Editing a minibinder against a Hymenobacter 2'-5' RNA ligase

The surface this binder covers on the Hymenobacter 2'-5' RNA ligase spans strands, loops and part of a helix, mixing arginines with hydrophobic patches, histidines and threonines. The 70-residue binder meets it with two helices and the loop between them.

Target sequence: MNLYLVALLPPEPIRSEVWALKQEVHQRTGSRNAISLPAHITLVPPLRQPPAFDAAAAAALRAFAATQSACAIGLENFAWFQRRTLYVHVSRPAAVQELHNALYQWCATRLPVVPAPTRPFVPHVTLATRDLPPDMTAALHAEFQRRTYIASAIWHELVLFRHDGRNWQPRETLHLPFGIPTPE

Starting binder: SAYEEFREAVLWYRDKWKLEDGAGLTEEQDRAEMERDKAAVEALLAQLEGSGEDEAEAQRLYDEVMAEVR

Backbone model:
């Protein structure tokens, strides 16, 4: 059994810029959960599956990616979920919302072991999560309210990650075509 | 085996809750989901009661994971 997730990754320079923010928070706080993955928007959260899932998921996602377009995404400043998770806010979520919805519709027929979502999709780029020391969150909240980060790009890398019990590894990287698929 | 089923569940719990960020959930929903997942692991641990070395190792691993993931 392995753990899998599906994510959309930013291009450079956003990938390196967000990685630097993750590293800054890690170095200041000792939190390490968010540095286990590169900068990403999660589409399918961690799912435990047998090794046979590798090939099935890679094939289904490859076919899916060919039907989709790269996503225009805006990032704007910082926010918090539940005072525990610091993230970069997605200011233009429409394209990634559509990608998320289309992915789950595709999985319902082509990869049905992927469960339907049980909560609203809130696209975001995590910088640090629940291993932040509780006594540091108030100071971080005040600081990141004043900080700015603004970026806009076309995101085109859909990645199947696998956790083998030690590390997250990209198992399959799929490139979304630049352009809008014909709707009919 | 019962031990392998427990081990798979507790390691999945660790790996899930290390990444969980609470997006789309209230604090109460996040807490309730964590408690539900924890209870499922505890049910598998309870099935090892009286299994000797398997029970002792399962308890050790459970304690380690629950200390790591608060």
């Amino acid at each position: 059994m392995n753990l899998y997730l599906v994510a959309l990754l930013p291009p450079e320079p956003i990938r390196s810029e967000v990685w630097a923010l993750k590293q800054e928070v890690h170095q200041r706080t000792g939190s390490r959960n968010a540095i286990s993955l590169p900068a990403h928007i999660t589409l399918v959260p961690p799912l435990r599956q047998p090794p046979a899932f590798d090939a099935a998921a890679a094939a289904a996602l490859r076919a899916f990616a060919a039907t989709q377009s790269a996503c225009a995404i805006g990032l704007e400043n910082f926010a918090w979920f539940q005072r525990r998770t610091l993230y970069v806010h997605v200011s233009r979520p429409a394209a990634v919302q559509e990608l998320h919805n289309a992915l789950y519709q595709w999985c319902a027929t082509r990869l049905p072991v992927v469960p339907a979502p049980t909560r609203p999709f809130v696209p975001h780029v995590t910088l640090a999560t629940r291993d932040l020391p509780p006594d540091m969150t108030a100071a971080l909240h005040a600081e990141f309210q004043r900080r700015t980060y603004i970026a806009s790009a076309i995101w085109h890398e859909l990645v199947l990650f696998r956790h083998d019990g030690r590390n997250w590894q990209p198992r399959e990287t799929l490139h979304l075509p630049f352009g809008i698929p014909t709707p009919e | 085996s019962a031990y392998e089923e427990f081990r798979e569940a507790v390691l999945w719990y660790r790996d899930k809750w290390k990444l969980e960020d609470g997006a789309g959930l209230t604090e109460e929903q996040d807490r309730a989901e964590m408690e539900r997942d924890k209870a499922a692991v505890e049910a598998l641990l309870a099935q090892l009661e009286g299994s000797g070395e398997d029970e002792a190792e399962a308890q050790r691993l459970y304690d380690e994971v629950m200390a790591e993931v608060r």

All structures and outcomes here are computer predictions, and none is a laboratory measurement. Each variant is built on the running best and compared with it. Edits are always in the binder, and target residues are marked as such.

Q: How does Asp21Lys, in the connecting loop, fare?

A: It is far inferior by the score. Asp21 packs on target Thr85 and His124 and hydrogen-bonds to target Thr85, His124 and Thr126. With lysine, no reliable pose emerges. A long, positive side chain probably suits this polar niche poorly.

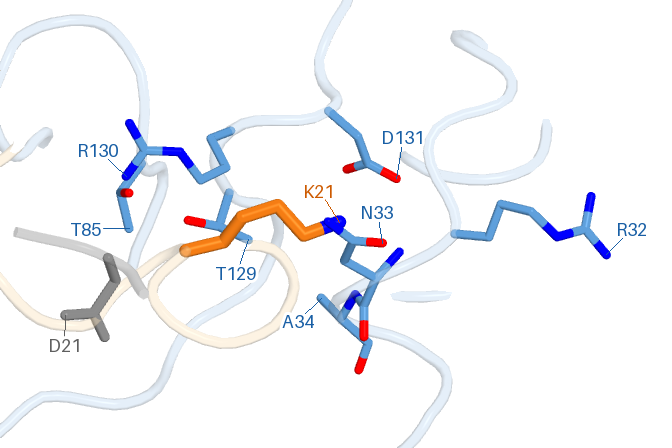
Asp21Lys, laid onto the earlier pose, near target Thr85 and Arg130, with the old side chain gray, the new orange and target residues blue. In every panel, a dashed line is a polar contact in that particular model; the text goes by what most predictions agree on, which may be fewer bonds.

Q: What does Lys18Tyr do in the first helix?

A: The score is essentially unchanged, so the starting design stays. Both residues pack on target Asn33 and bond to it through the backbone. Tyrosine adds a hydrogen bond to target Ser36, perhaps offset by contacts lost at binder Leu19 and Thr26.

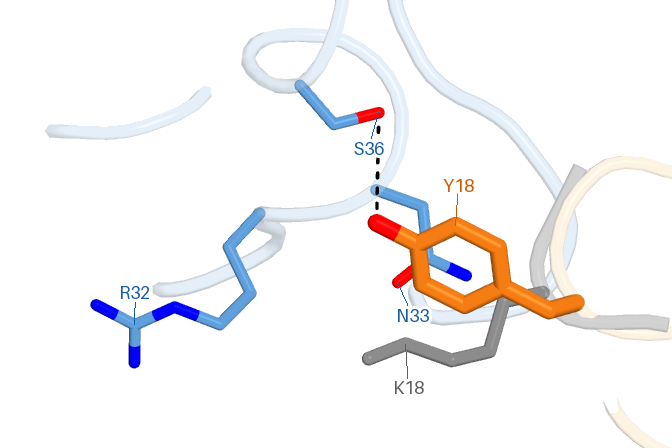
Lys18Tyr with target Arg32, Asn33 and Ser36.

Q: What about Asp21Tyr?

A: This variant is inferior. Tyrosine keeps the backbone bond to target Thr85 but gives up the hydrogen bonds to target His124 and Thr126, resting on target Arg84 and Arg130 instead. The ring seems too large for the space aspartate fills.

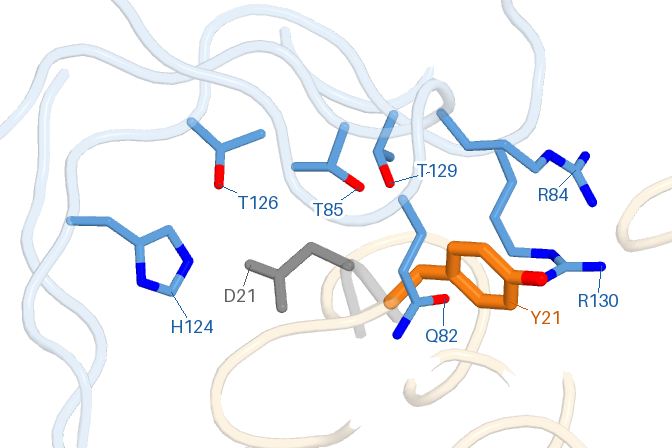
Asp21Tyr with target Arg84, His124, Thr126 and Arg130.

Q: How does Asp15Thr, in the first helix, compare?

A: It is superior by the score and becomes the running best. Aspartate packs only on target Leu3, while threonine also reaches target His163 and Trp168. An uncharged side chain bearing a methyl group plausibly suits this largely hydrophobic patch better.

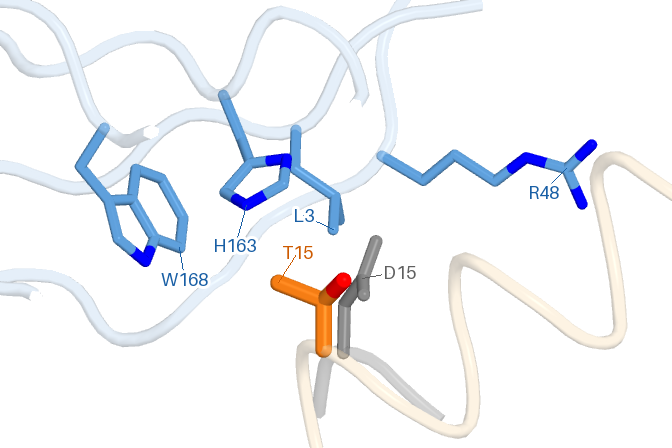
Asp15Thr with target Leu3, His163 and Trp168.

Q: What comes of Glu8Trp/Lys18Tyr/Ala23Gln, across the first helix and loop?

A: The result is far inferior, with no dependable pose. The edits remove Glu8's salt bridge to target Arg48 and enlarge Ala23, which lies against target Phe81. Lys18Tyr alone was neutral earlier, casting suspicion on the other edits without separating them.

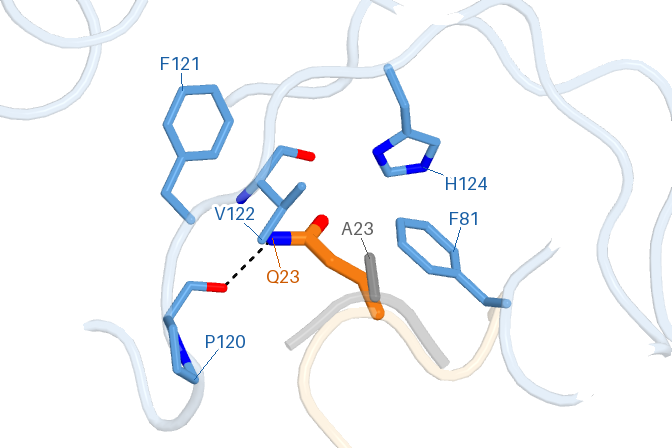
Ala23Gln with target Phe81, Val122 and His124.

Q: Does Gln29Glu, in the second helix, matter?

A: Yes, the score rates it far inferior. Neither residue touches the target steadily, so local contacts offer no explanation. Elsewhere, binder Thr15 loses target His163 and Trp168, suggesting a shifted pose.

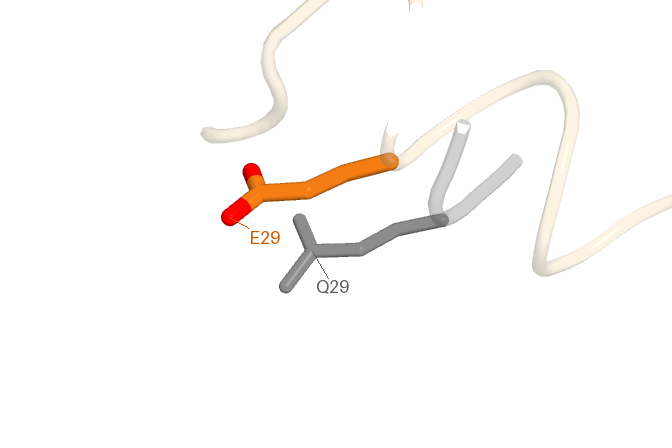
Gln29Glu, with no target residue near enough to draw.

Q: How does Leu19Ile/Leu25Met/Thr26Ala, in the first helix and loop, turn out?

A: It proves far inferior and cannot be placed with confidence. Before the edits, Leu19 packs on target Leu37 and Trp168, Leu25 packs on target Arg119, and Thr26 only grazes target Gln82. No single edit can be blamed.

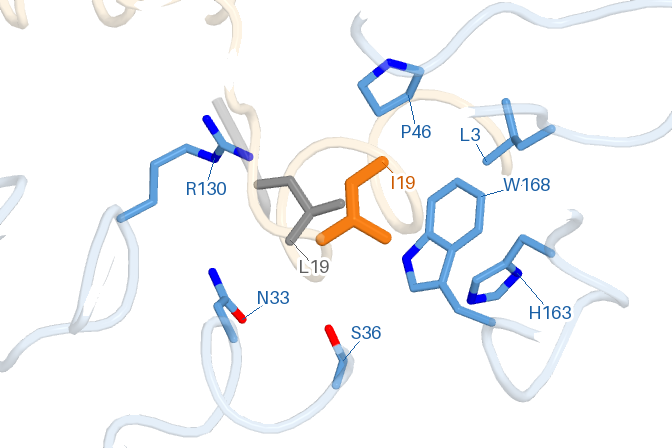
Leu19Ile with target Pro46, His163 and Trp168.

Q: What happens with Trp17Phe in the first helix?

A: By the score, it is far inferior. Phenylalanine keeps tryptophan's packing and backbone bond with target Arg130, but binder Thr15 loses target His163 and Trp168. The larger ring may help hold the helix in position.

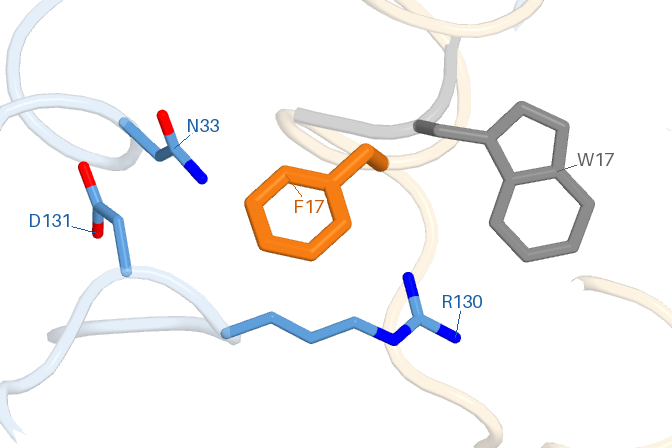
Trp17Phe with target Asn33, Arg130 and Asp131.

Q: And Asp21Gln/Gly24Ala/Arg70Ala, in the loop and at the C-terminus?

A: This combination is far inferior, and its pose is uncertain. Gly24 and Arg70 only brush the target, whereas Asp21 makes hydrogen bonds to it. Lengthening residue 21 is a plausible cause, given the lysine and tyrosine results, but is not isolated here.

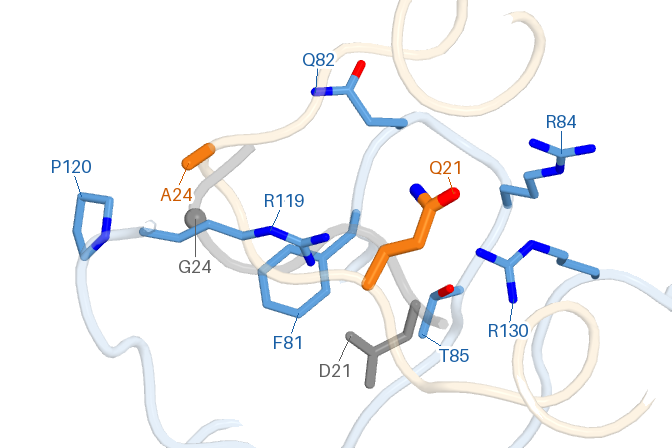
Asp21Gln and Gly24Ala with target Phe81, Thr85 and Arg119.

Q: Where does Ala23Lys, in the loop, land?

A: It comes out far inferior. Lysine keeps alanine's packing on target Phe81 and adds target Val122 and His124, but loses the backbone bond to target Arg119. Extra contacts may not repay placing a long, charged chain against a mostly hydrophobic spot.

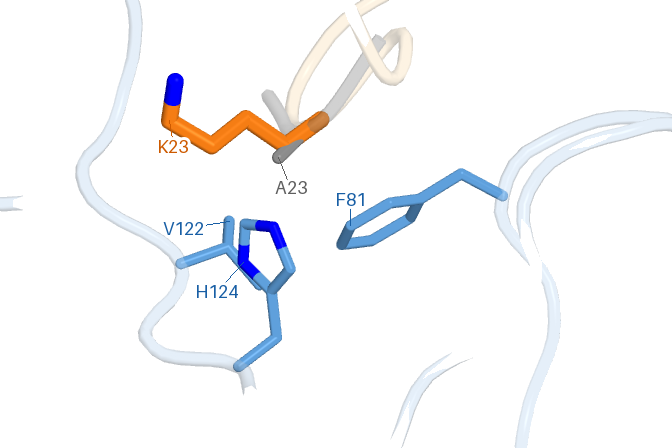
Ala23Lys with target Phe81, Val122 and His124.

Q: What is the effect of Asp30Trp/Glu33Leu/Met34Phe in the second helix?

A: The variant scores as far inferior. Salt bridges from Asp30 to target Arg130 and from Glu33 to target Arg119 disappear. Trp30 packs on target Gln82 and Arg130, while Leu33 and Phe34 make only glancing contact. Losing charge pairing probably hurts, though the edits are not tested separately.

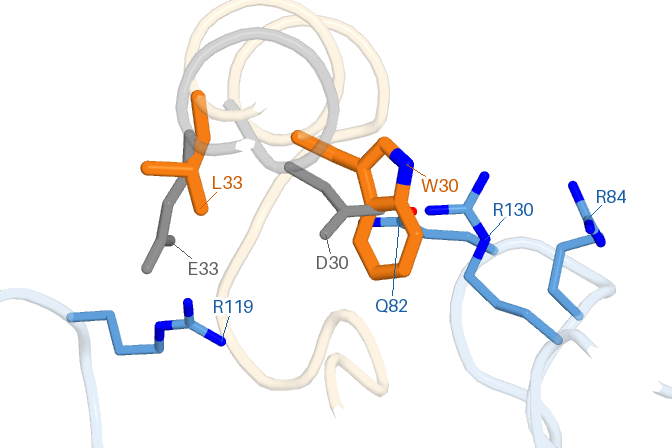
Asp30Trp and Glu33Leu with target Gln82, Arg119 and Arg130.

Q: How does Lys18Met perform?

A: It is far inferior to the running best. Methionine retains lysine's contacts with target Asn33 and adds a backbone bond to target Thr129, but binder Thr15 and Leu19 lose packing. Lost charge alone seems an unlikely cause, since uncharged tyrosine was tolerated in the starting design.

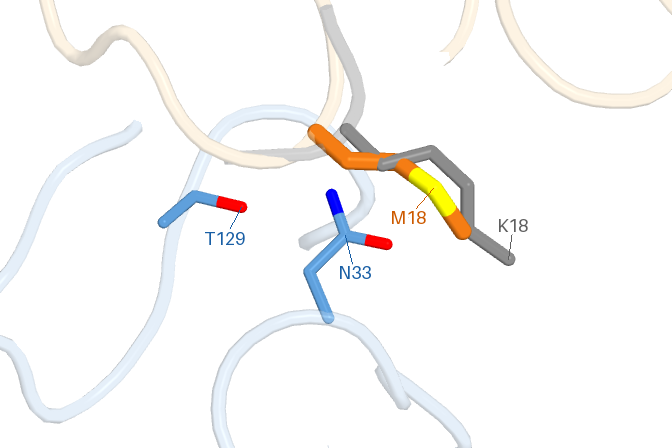
Lys18Met with target Asn33 and Thr129.

Q: What follows from Gly22Ser in the loop?

A: The score marks it inferior. Glycine's backbone bond to target Gln82 gives way to simple packing, and binder Asp21 loses its backbone bond to target Thr85. Glycine may permit a loop shape that serine disfavors.

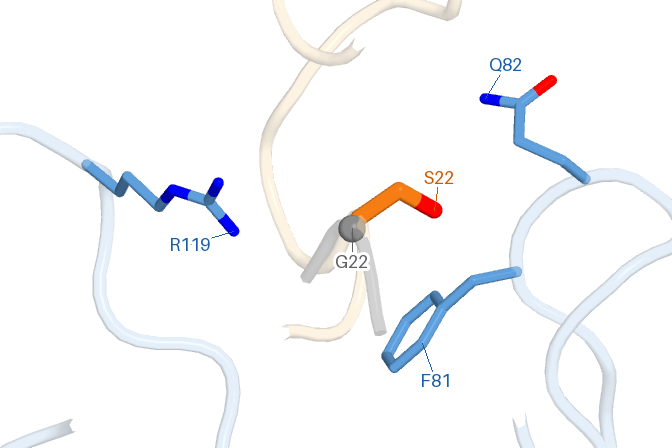
Gly22Ser with target Phe81, Gln82 and Arg119.

Q: How about Asp21Ser?

A: It is about level by the score and is not carried forward. Serine keeps aspartate's contacts with target Thr85 and His124, loses the bond to target Thr126 and adds packing on target Phe81. Small size and hydrogen bonding apparently matter more here than negative charge.

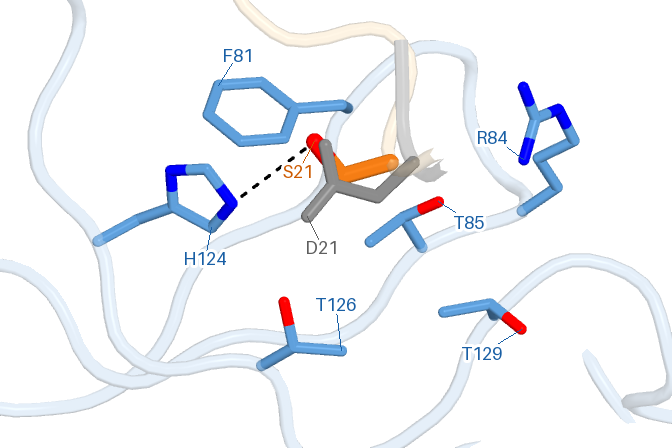
Asp21Ser with target Phe81, Thr85, His124 and Thr126.

Q: What does Ala9Ser bring to the first helix?

A: It yields a far inferior design. Both residues merely skim target Arg48, which explains little, although binder Thr15 also loses target His163. Serine's weaker preference for helices might contribute.

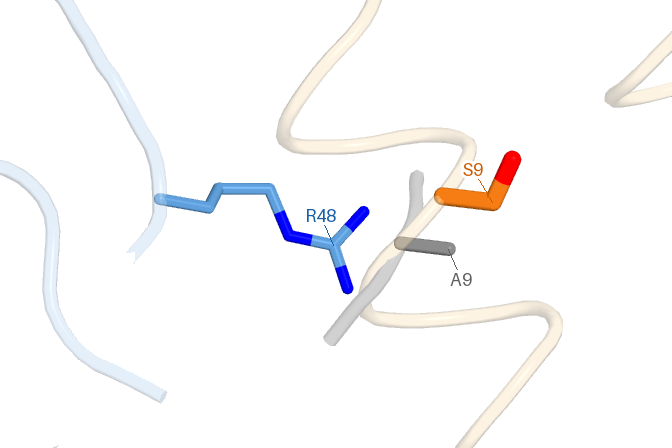
Ala9Ser with target Arg48.

Q: How does Ala9Glu/Leu19Ile/Leu25Ile, in the first helix and loop, compare?

A: Superior by the score, it becomes the running best. Glu9 takes over the salt bridge to target Arg48 from binder Glu8. Ile19 keeps target Trp168 and trades target Leu37 for Pro46, while Ile25 preserves leucine's contacts with target Gln82 and Arg119. Credit belongs to the set, especially as Leu19Ile also appears in a far inferior variant.

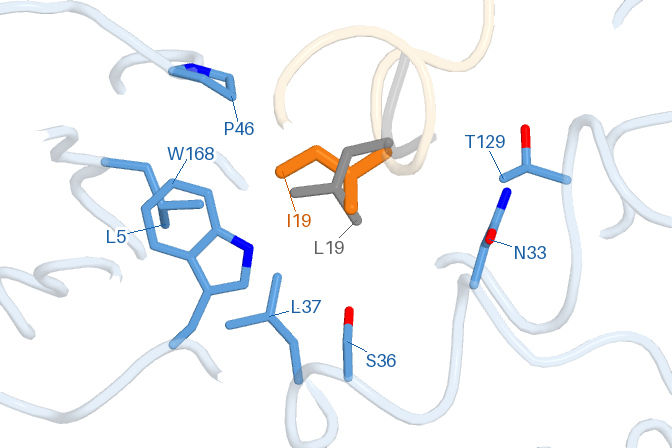
Leu19Ile with target Leu37, Pro46 and Trp168.

The best design overall carries Ala9Glu/Asp15Thr/Leu19Ile/Leu25Ile. It is far superior to the start by the score, and its interface is predicted with confidence.

Final binder: SAYEEFREEVLWYRTKWKIEDGAGITEEQDRAEMERDKAAVEALLAQLEGSGEDEAEAQRLYDEVMAEVR

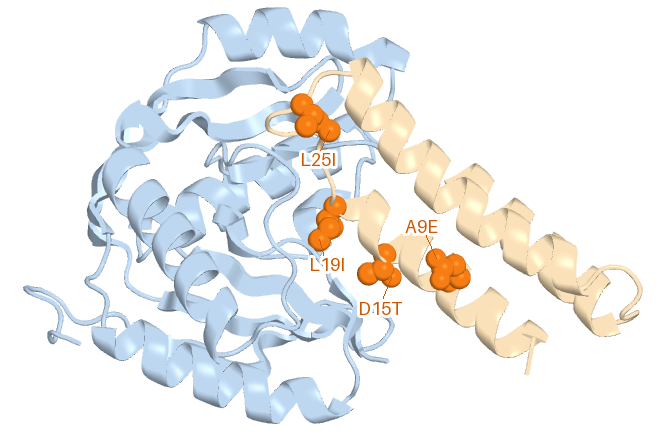
The final complex, with the target pale blue, the binder pale orange and side chains that differ from the start as orange spheres.

Against this target, the predictions favor uncharged packing from the first helix: binder Trp12, Thr15 and Ile19 together cover target Leu3, Pro46, His163 and Trp168. They favor keeping tryptophan at binder position 17, against target Arg130, and lysine at 18, against target Asn33, where tyrosine also appears tolerable. Acidic binder residues at 9, 20, 30 and 33 pair with target Arg48, Arg119 and Arg130.

In the binder's loop, the predictions favor a small hydrogen-bonding residue at 21, aspartate or serine, beside target Thr85 and His124, followed by glycine and alanine. They argue against long or bulky side chains at 21 and 23, against replacing the second helix's acids with hydrophobic residues, and against even mild-looking edits that pull Thr15 from its patch.